# Substitutions in a nanobody against ribosomal protein uL29

The target is the bacterial large ribosomal subunit protein uL29.

Target sequence: MKATELTELSQEELAQKLEDLRQELFNLKFQHSTGQLENPMRVKQTKKDIARVLTFINQRQAQAL

Starting nanobody, numbered sequentially along the chain: EVQLVESGGGLVKPGGSLRLSCAASGFTIRYFSTAWFRQAPGKEREFVSKITIRGNTEYADSVKGRFTISRDNAKNSLYLQMNSLRAEDTAVYYCARDDVLGLGDEWIWGQGTLVTVSS

Here is the predicted structure of the unmutated complex.
């Protein structure tokens, strides 16, 4: 995902996005453990998206101080 | 650096109350599920209560109706109000944050605060 997609989100929207990504990761890891996941790169990409959202949140919070 | 610092533990008589506090630093509590766990002497650490990002709460059956988890996002803090305390509630209480991935299986722990319930 692009950083510009995150700059327009409110704190509530960012929290929702983060929760959705974490739920997706949980589902993908479950599918992987049962042998049902056809593309394991989806797990890696979802982890990267979570990290990007958290980095953005942390940077925004640090600038507000 | 991520830190969780618990306070409010102490000695209390059965039927009494205590309020535990957990000050978080190095992260913003709003974006994580956070929880209280406890460990009695000679036992494994056990789940007590959790509050999710959206504010939904969960409780272990043994504490339902007696304990209340809450958080204050402005103070970056988590709380546990413990009422009707019993001897079996004696334990070191730990504040915990879920992992950055939010999977609920790896927690970052505070140092703990001791709660003793005794006559």
């Amino acid at each position: 995902m692009k950083a510009t997609e995150l700059t327009e989100l409110s704190q509530e929207e960012l929290a929702q996005k983060l929760e959705d990504l974490r739920q997706e990761l949980f589902n993908l890891k479950f599918q992987h453990s049962t042998g049902q996941l056809e593309n394991p790169m989806r797990v890696k990409q979802t982890k990267k998206d979570i990290a990007r959202v958290l980095t953005f949140i942390n940077q925004r919070q640090a600038q507000a101080l | 650096e991520v830190q969780l610092v618990e306070s409010g533990g102490g000695l209390v008589k059965p039927g009494g109350s205590l309020r535990l506090s957990c000050a978080a630093s190095g992260f913003t509590i709003r974006y994580f599920s956070t929880a209280w766990f406890r460990q009695a002497p000679g036992k494994e650490r056990e789940f007590v209560s959790k509050i999710t990002i959206r504010g939904n709460t969960e409780y272990a059956d043994s504490v339902k109706g007696r304990f209340t988890i809450s958080r204050d996002n402005a103070k970056n803090s988590l709380y546990l109000q413990m009422n009707s305390l019993r001897a079996e509630d004696t334990a070191v209480y730990y504040c915990a944050r879920d992992d950055v991935l939010g999977l609920g299986d790896e927690w970052i722990w505070g140092q703990g605060t001791l709660v003793t319930v005794s006559s």

All structures and outcomes here are computed predictions, and none has been checked by experiment.

## 1. R30F and Y31G

Together, R30F and Y31G in CDR1 are predicted to weaken binding. In the starting design, R30 forms a salt bridge with target E12, while Y31 lies against target A15, L18 and I57. The variant cannot be placed reliably on the target. Losing the tyrosine ring is a plausible cause, although the pair does not isolate it.

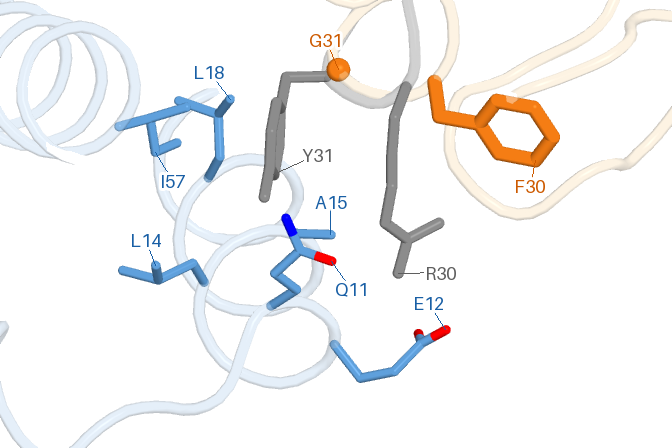
R30F and Y31G overlaid on the earlier pose near target E12, A15, L18 and I57, with old side chains gray, new ones orange and target residues blue. Here and below, any dashes link polar atoms that lie close in one sampled model; the text follows the consensus of the predictions, so the two can differ.

## 2. R54Q and G102A

Predicted affinity falls with R54Q in CDR2 and G102A in CDR3. R54 hydrogen-bonds to target Q16 and pairs with the charge of E19, while G102 only grazes target R22. Glutamine removes a charge and alanine restricts the backbone, but with no dependable model of the complex, either could be responsible.

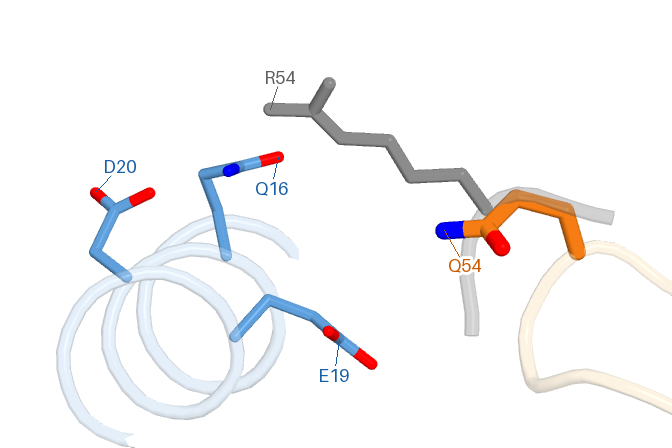
R54Q beside target Q16, E19 and D20.

## 3. F32R and L103R

Combining F32R in CDR1 with L103R in CDR3 is predicted to be deleterious. F32 rests on target L54, and L103 on target L25, F26 and K29. The variant's position is uncertain, but these largely nonpolar patches probably make poor surroundings for charged arginines.

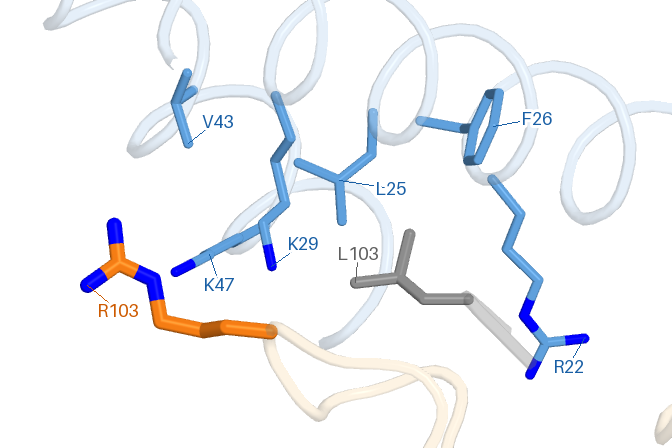
L103R overlaid on the earlier pose, near target L25, F26 and K29.

## 4. L103W

With L103W alone, the nanobody is predicted to bind more weakly. No reliable arrangement replaces the leucine's contacts with target L25, F26 and K29. Tryptophan is also hydrophobic, so its bulk or shape is the likelier problem. The starting design remains the current lead.

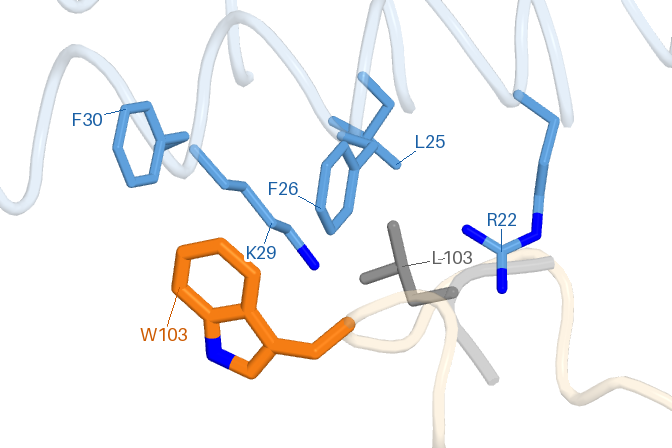
L103W beside target L25, F26 and K29.

## 5. L101F

The CDR3 variant L101F is predicted to bind more tightly and becomes the current lead. Phenylalanine meets the same target residues as leucine: L25, K47 and I50. Its broad ring may cover this patch more fully, including the nonpolar stretch of the lysine side chain.

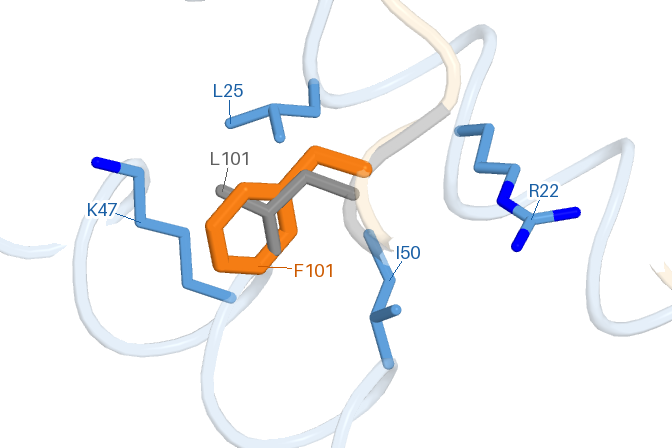
L101F beside target L25, K47 and I50.

## 6. I53K

I53K in CDR2 lowers predicted affinity. In the current lead, I53 sits against target E19, so a lysine might seem well placed for a salt bridge, yet no trustworthy complex emerges. Isoleucine's compact, branched shape may matter more here than a complementary charge.

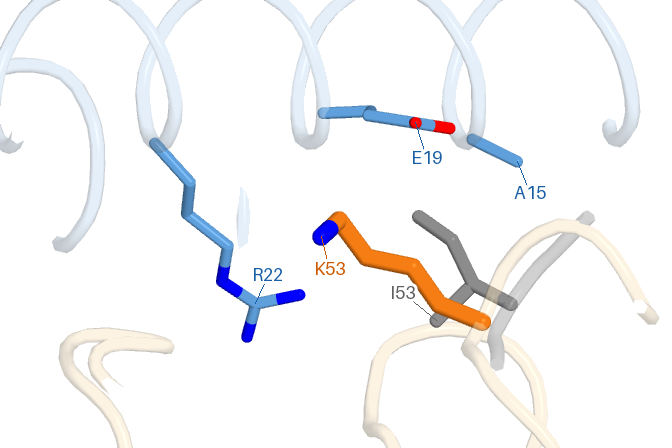
I53K overlaid on the earlier pose, near target A15, E19 and R22.

## 7. F32W

Predicted binding is weaker with F32W. Tryptophan keeps the phenylalanine's contact with target L54, and binder R54 even gains a salt bridge to target D20. The contacts do not explain this result.

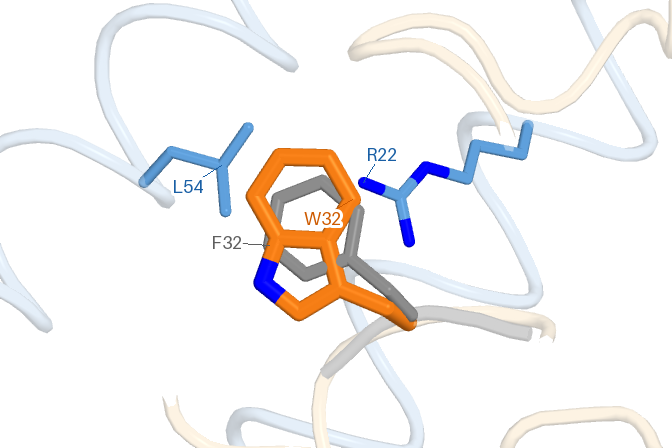
F32W beside target R22 and L54.

## 8. R54W and V100M

Predicted affinity rises with R54W in CDR2 and V100M in CDR3, and both are carried forward. W54 gives up the arginine's hydrogen bond to target Q16 and salt bridge to E19, lying instead across target E12, A15 and Q16. M100 keeps the backbone hydrogen bond to target R22 and the contact with L54, and also reaches A51. Broader packing may outweigh the lost polar bonds, though this variant cannot apportion the credit.

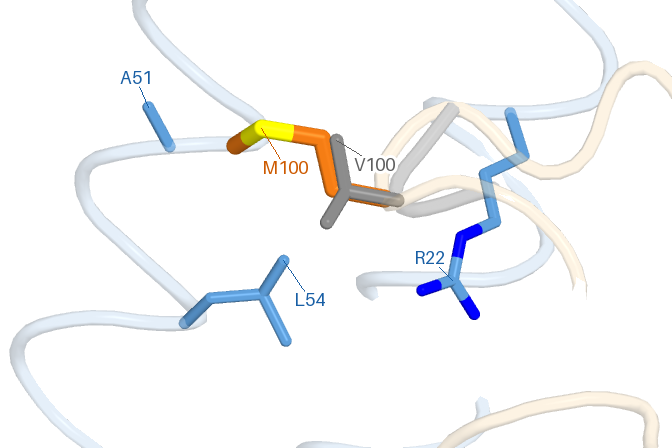
V100M beside target R22, A51 and L54.

## 9. F101N

F101N is predicted to be severely damaging. The ring that covers target L25, K47 and I50 gives way to a short polar amide, and the nanobody has no well-defined placement. Together with L101F, this suggests that the site rewards a generous hydrophobic surface.

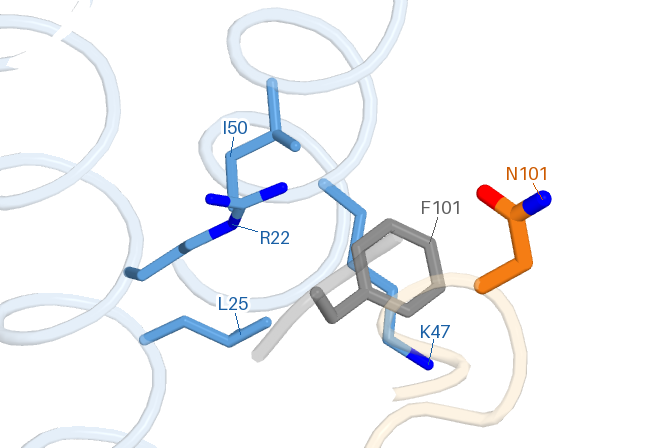
F101N overlaid on the earlier pose, near target L25, K47 and I50.

## 10. F32D

Predicted affinity falls sharply with F32D. The current lead sets F32 against target L54, whereas the variant yields no credible complex. Burying a carboxylate beside leucine is probably costly, because nothing there replaces the water it must shed.

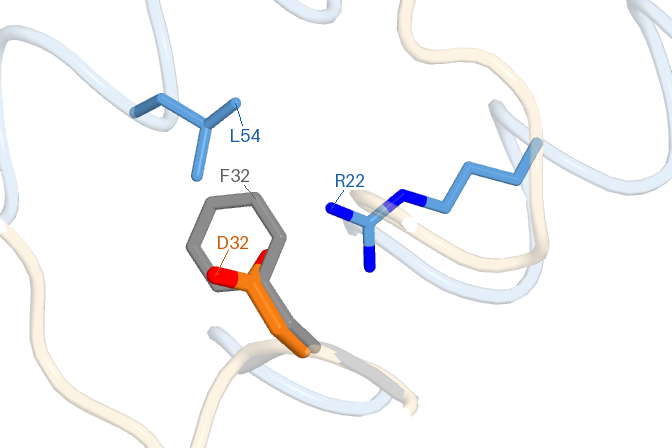
F32D overlaid on the earlier pose, near target R22 and L54.

## 11. R30F

On its own, R30F is predicted to be beneficial, and it joins the current lead. By this stage R30 has no salt bridge and only skims target Q11, E12 and A15. Phenylalanine settles against Q11 and A15, probably turning a loose approach into useful packing. This points toward Y31G as the liability in variant 1, although the background has since changed.

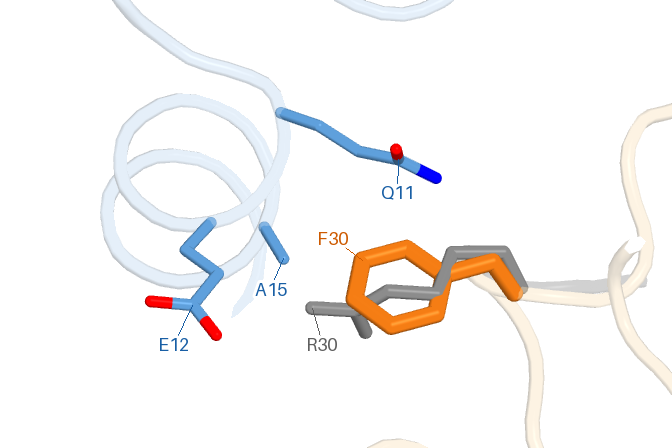
R30F beside target Q11, E12 and A15.

## 12. T28S, Y31F and L103H

Predicted binding is stronger with T28S and Y31F in CDR1 plus L103H in CDR3, so all are kept. S28 loses the threonine's hydrogen bond to target Q61. F31 retains the tyrosine's contacts with target Q11, L14, A15, L18 and I57 and its backbone hydrogen bond to R22, suggesting that the hydroxyl is dispensable.

Where L103 touches target F26 and K29, H103 meets L25 and F26 and hydrogen-bonds to the backbone of target R22. Binder M100 also gains contact with target I50. Histidine's mix of ring surface and polarity may help, but no substitution is isolated here.

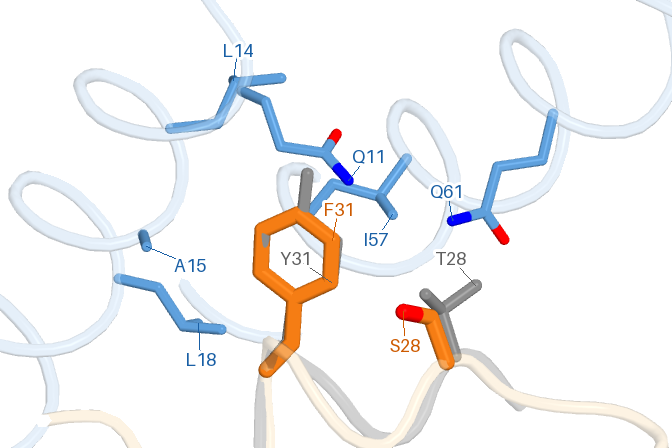
Y31F and T28S beside target Q11, L14, A15, L18, I57 and Q61.

## 13. G102A

G102A alone makes predicted binding far weaker. Glycine only brushes target R22, and alanine holds no consistent contact, but the surrounding interface shifts. Binder F31 loses its backbone hydrogen bond to target R22, which gains a salt bridge with binder D98. Binder M100 exchanges target A51 for L18 and R22. Glycine probably permits a loop shape that even an added methyl group disturbs.

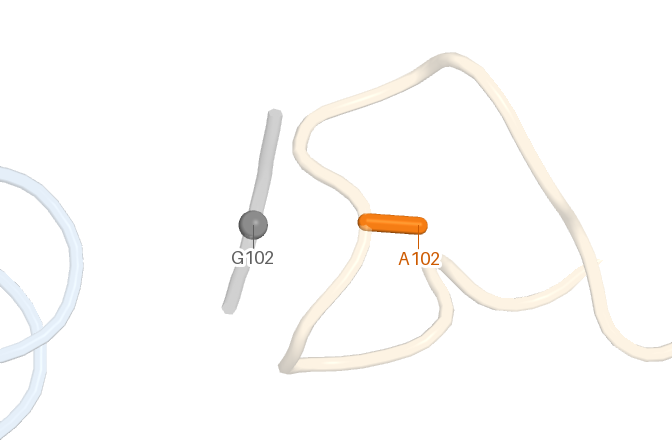
G102A, with the old binder overlaid on the new pose.

## 14. D99P, G102S and H103Q

The CDR3 combination of D99P, G102S and H103Q is predicted to be highly deleterious. D99 and G102 make only marginal contact with target R22, while H103 bonds to its backbone and rests on target L25 and F26. The variant's binding mode is unresolved. A distorted loop, loss of the histidine ring, or both could account for the result.

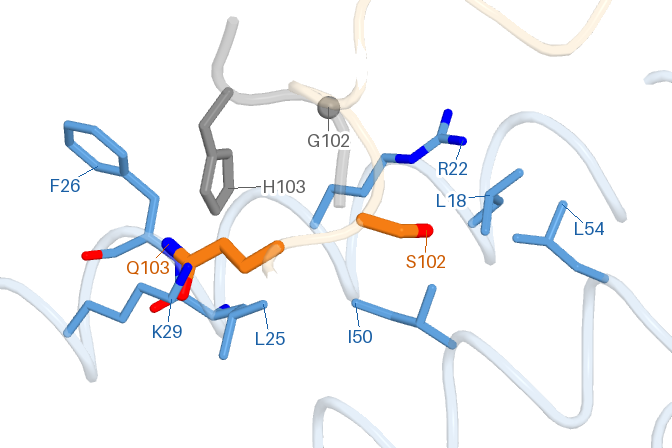
H103Q and G102S overlaid on the earlier pose, near target R22, L25 and F26.

## 15. S28K and F30S

With S28K and F30S, the nanobody is predicted to bind much more weakly. S28 scarcely reaches target Q61, whereas F30 covers target Q11, E12 and A15. The variant cannot be positioned with confidence. Serine would offer much less packing surface than the ring, though the added lysine may also contribute.

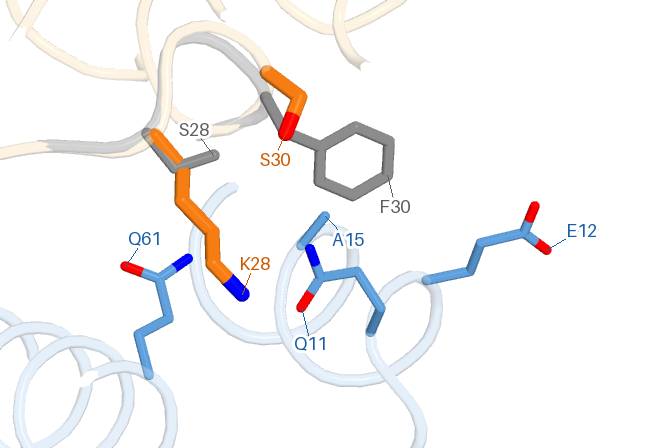
F30S and S28K overlaid on the earlier pose, near target Q11, E12, A15 and Q61.

## 16. W54R, M100P and H103F

Predicted affinity drops steeply with W54R, M100P and H103F. R54 regains the salt bridge to target E19 but lacks the tryptophan's packing on A15, Q16 and E19, and binder I53 also loses its contact with E19. P100 keeps the backbone hydrogen bond to target R22 but leaves I50, A51 and L54. F103 meets target L25 and K29, without the histidine's hydrogen bond or F26 contact. These losses probably add up.

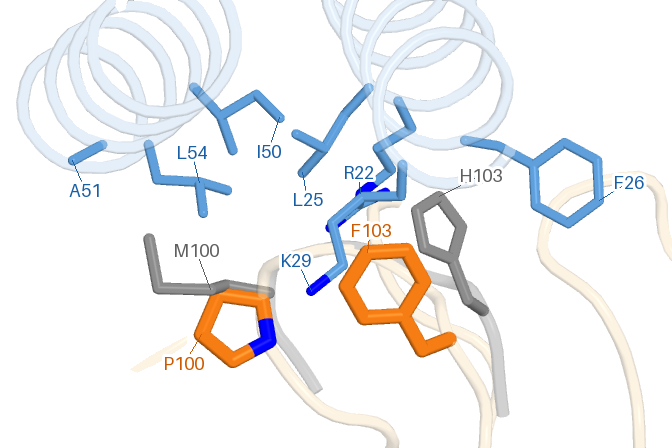
M100P and H103F beside target R22, L25, F26, K29, I50, A51 and L54.

## 17. D99I

D99I is predicted to be very damaging. D99 makes just a glancing contact with target R22, and the variant gives no reliable complex, so direct contacts do not explain the size of the effect. The aspartate may instead support the shape of CDR3.

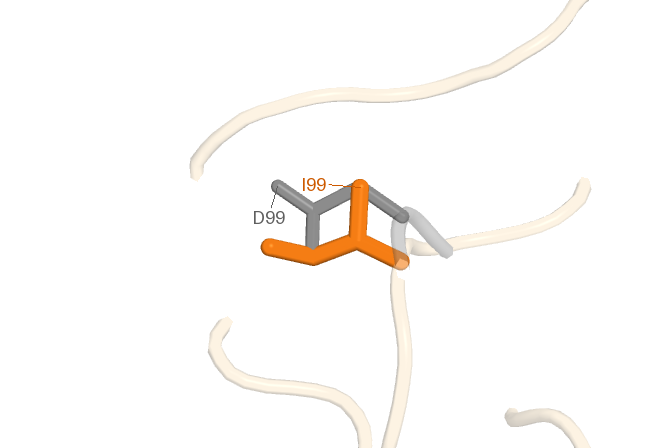
D99I overlaid on the earlier pose.

## 18. W54R

W54R alone weakens predicted binding, leaving the current lead unchanged. Arginine touches target E19 and forms a salt bridge with it, but the tryptophan's contacts with target A15 and Q16 disappear, as does binder M100's with target I50. A broad ring on this helix appears to be worth more than the charge pair.

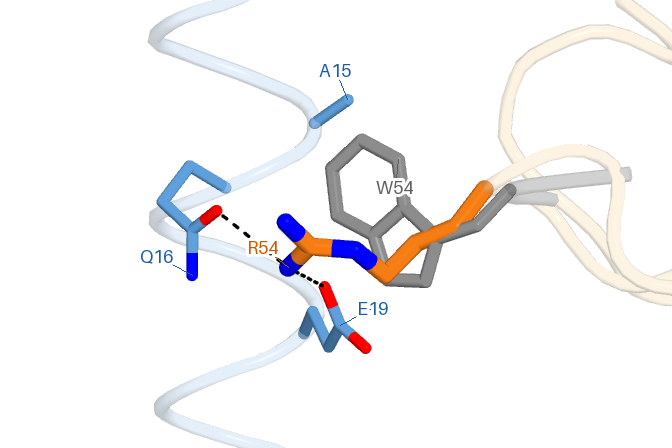
W54R beside target A15, Q16 and E19.

## The resulting design and what the target favors

The best design overall is variant 12, which carries T28S, R30F, Y31F, R54W, V100M, L101F and L103H. It is predicted to bind far more tightly than the starting nanobody, and its interface is modelled with confidence.

Final sequence: EVQLVESGGGLVKPGGSLRLSCAASGFSIFFFSTAWFRQAPGKEREFVSKITIWGNTEYADSVKGRFTISRDNAKNSLYLQMNSLRAEDTAVYYCARDDMFGHGDEWIWGQGTLVTVSS

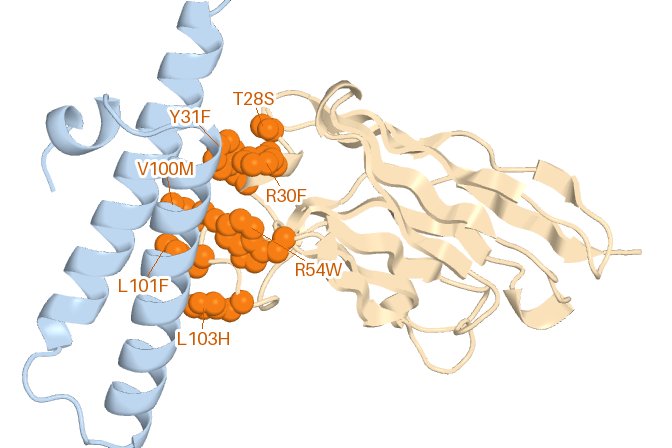
The final complex, with the target pale blue, the binder pale orange and side chains that differ from the start shown as orange spheres.

The predictions favor well-fitted aromatic and hydrophobic side chains along the target's helices. Binder F30, F31, I53 and W54 cover the surface around target A15. Binder F32 and M100 meet target L54, and F101 covers target L25, K47 and I50. Target R22 is the polar anchor, with hydrogen bonds to the backbone of binder F31 and M100 and between its own backbone and binder H103.

Size matters as well: phenylalanine is preferred at binder position 32, a modest ring able to hydrogen-bond appears to suit 103, and tryptophan is disfavored at both. The predictions also favor keeping D99 and G102, probably for loop shape. They argue against charges at 32 and 53, against small or polar replacements for the phenylalanines, and against trading the ring at 54 for a salt bridge.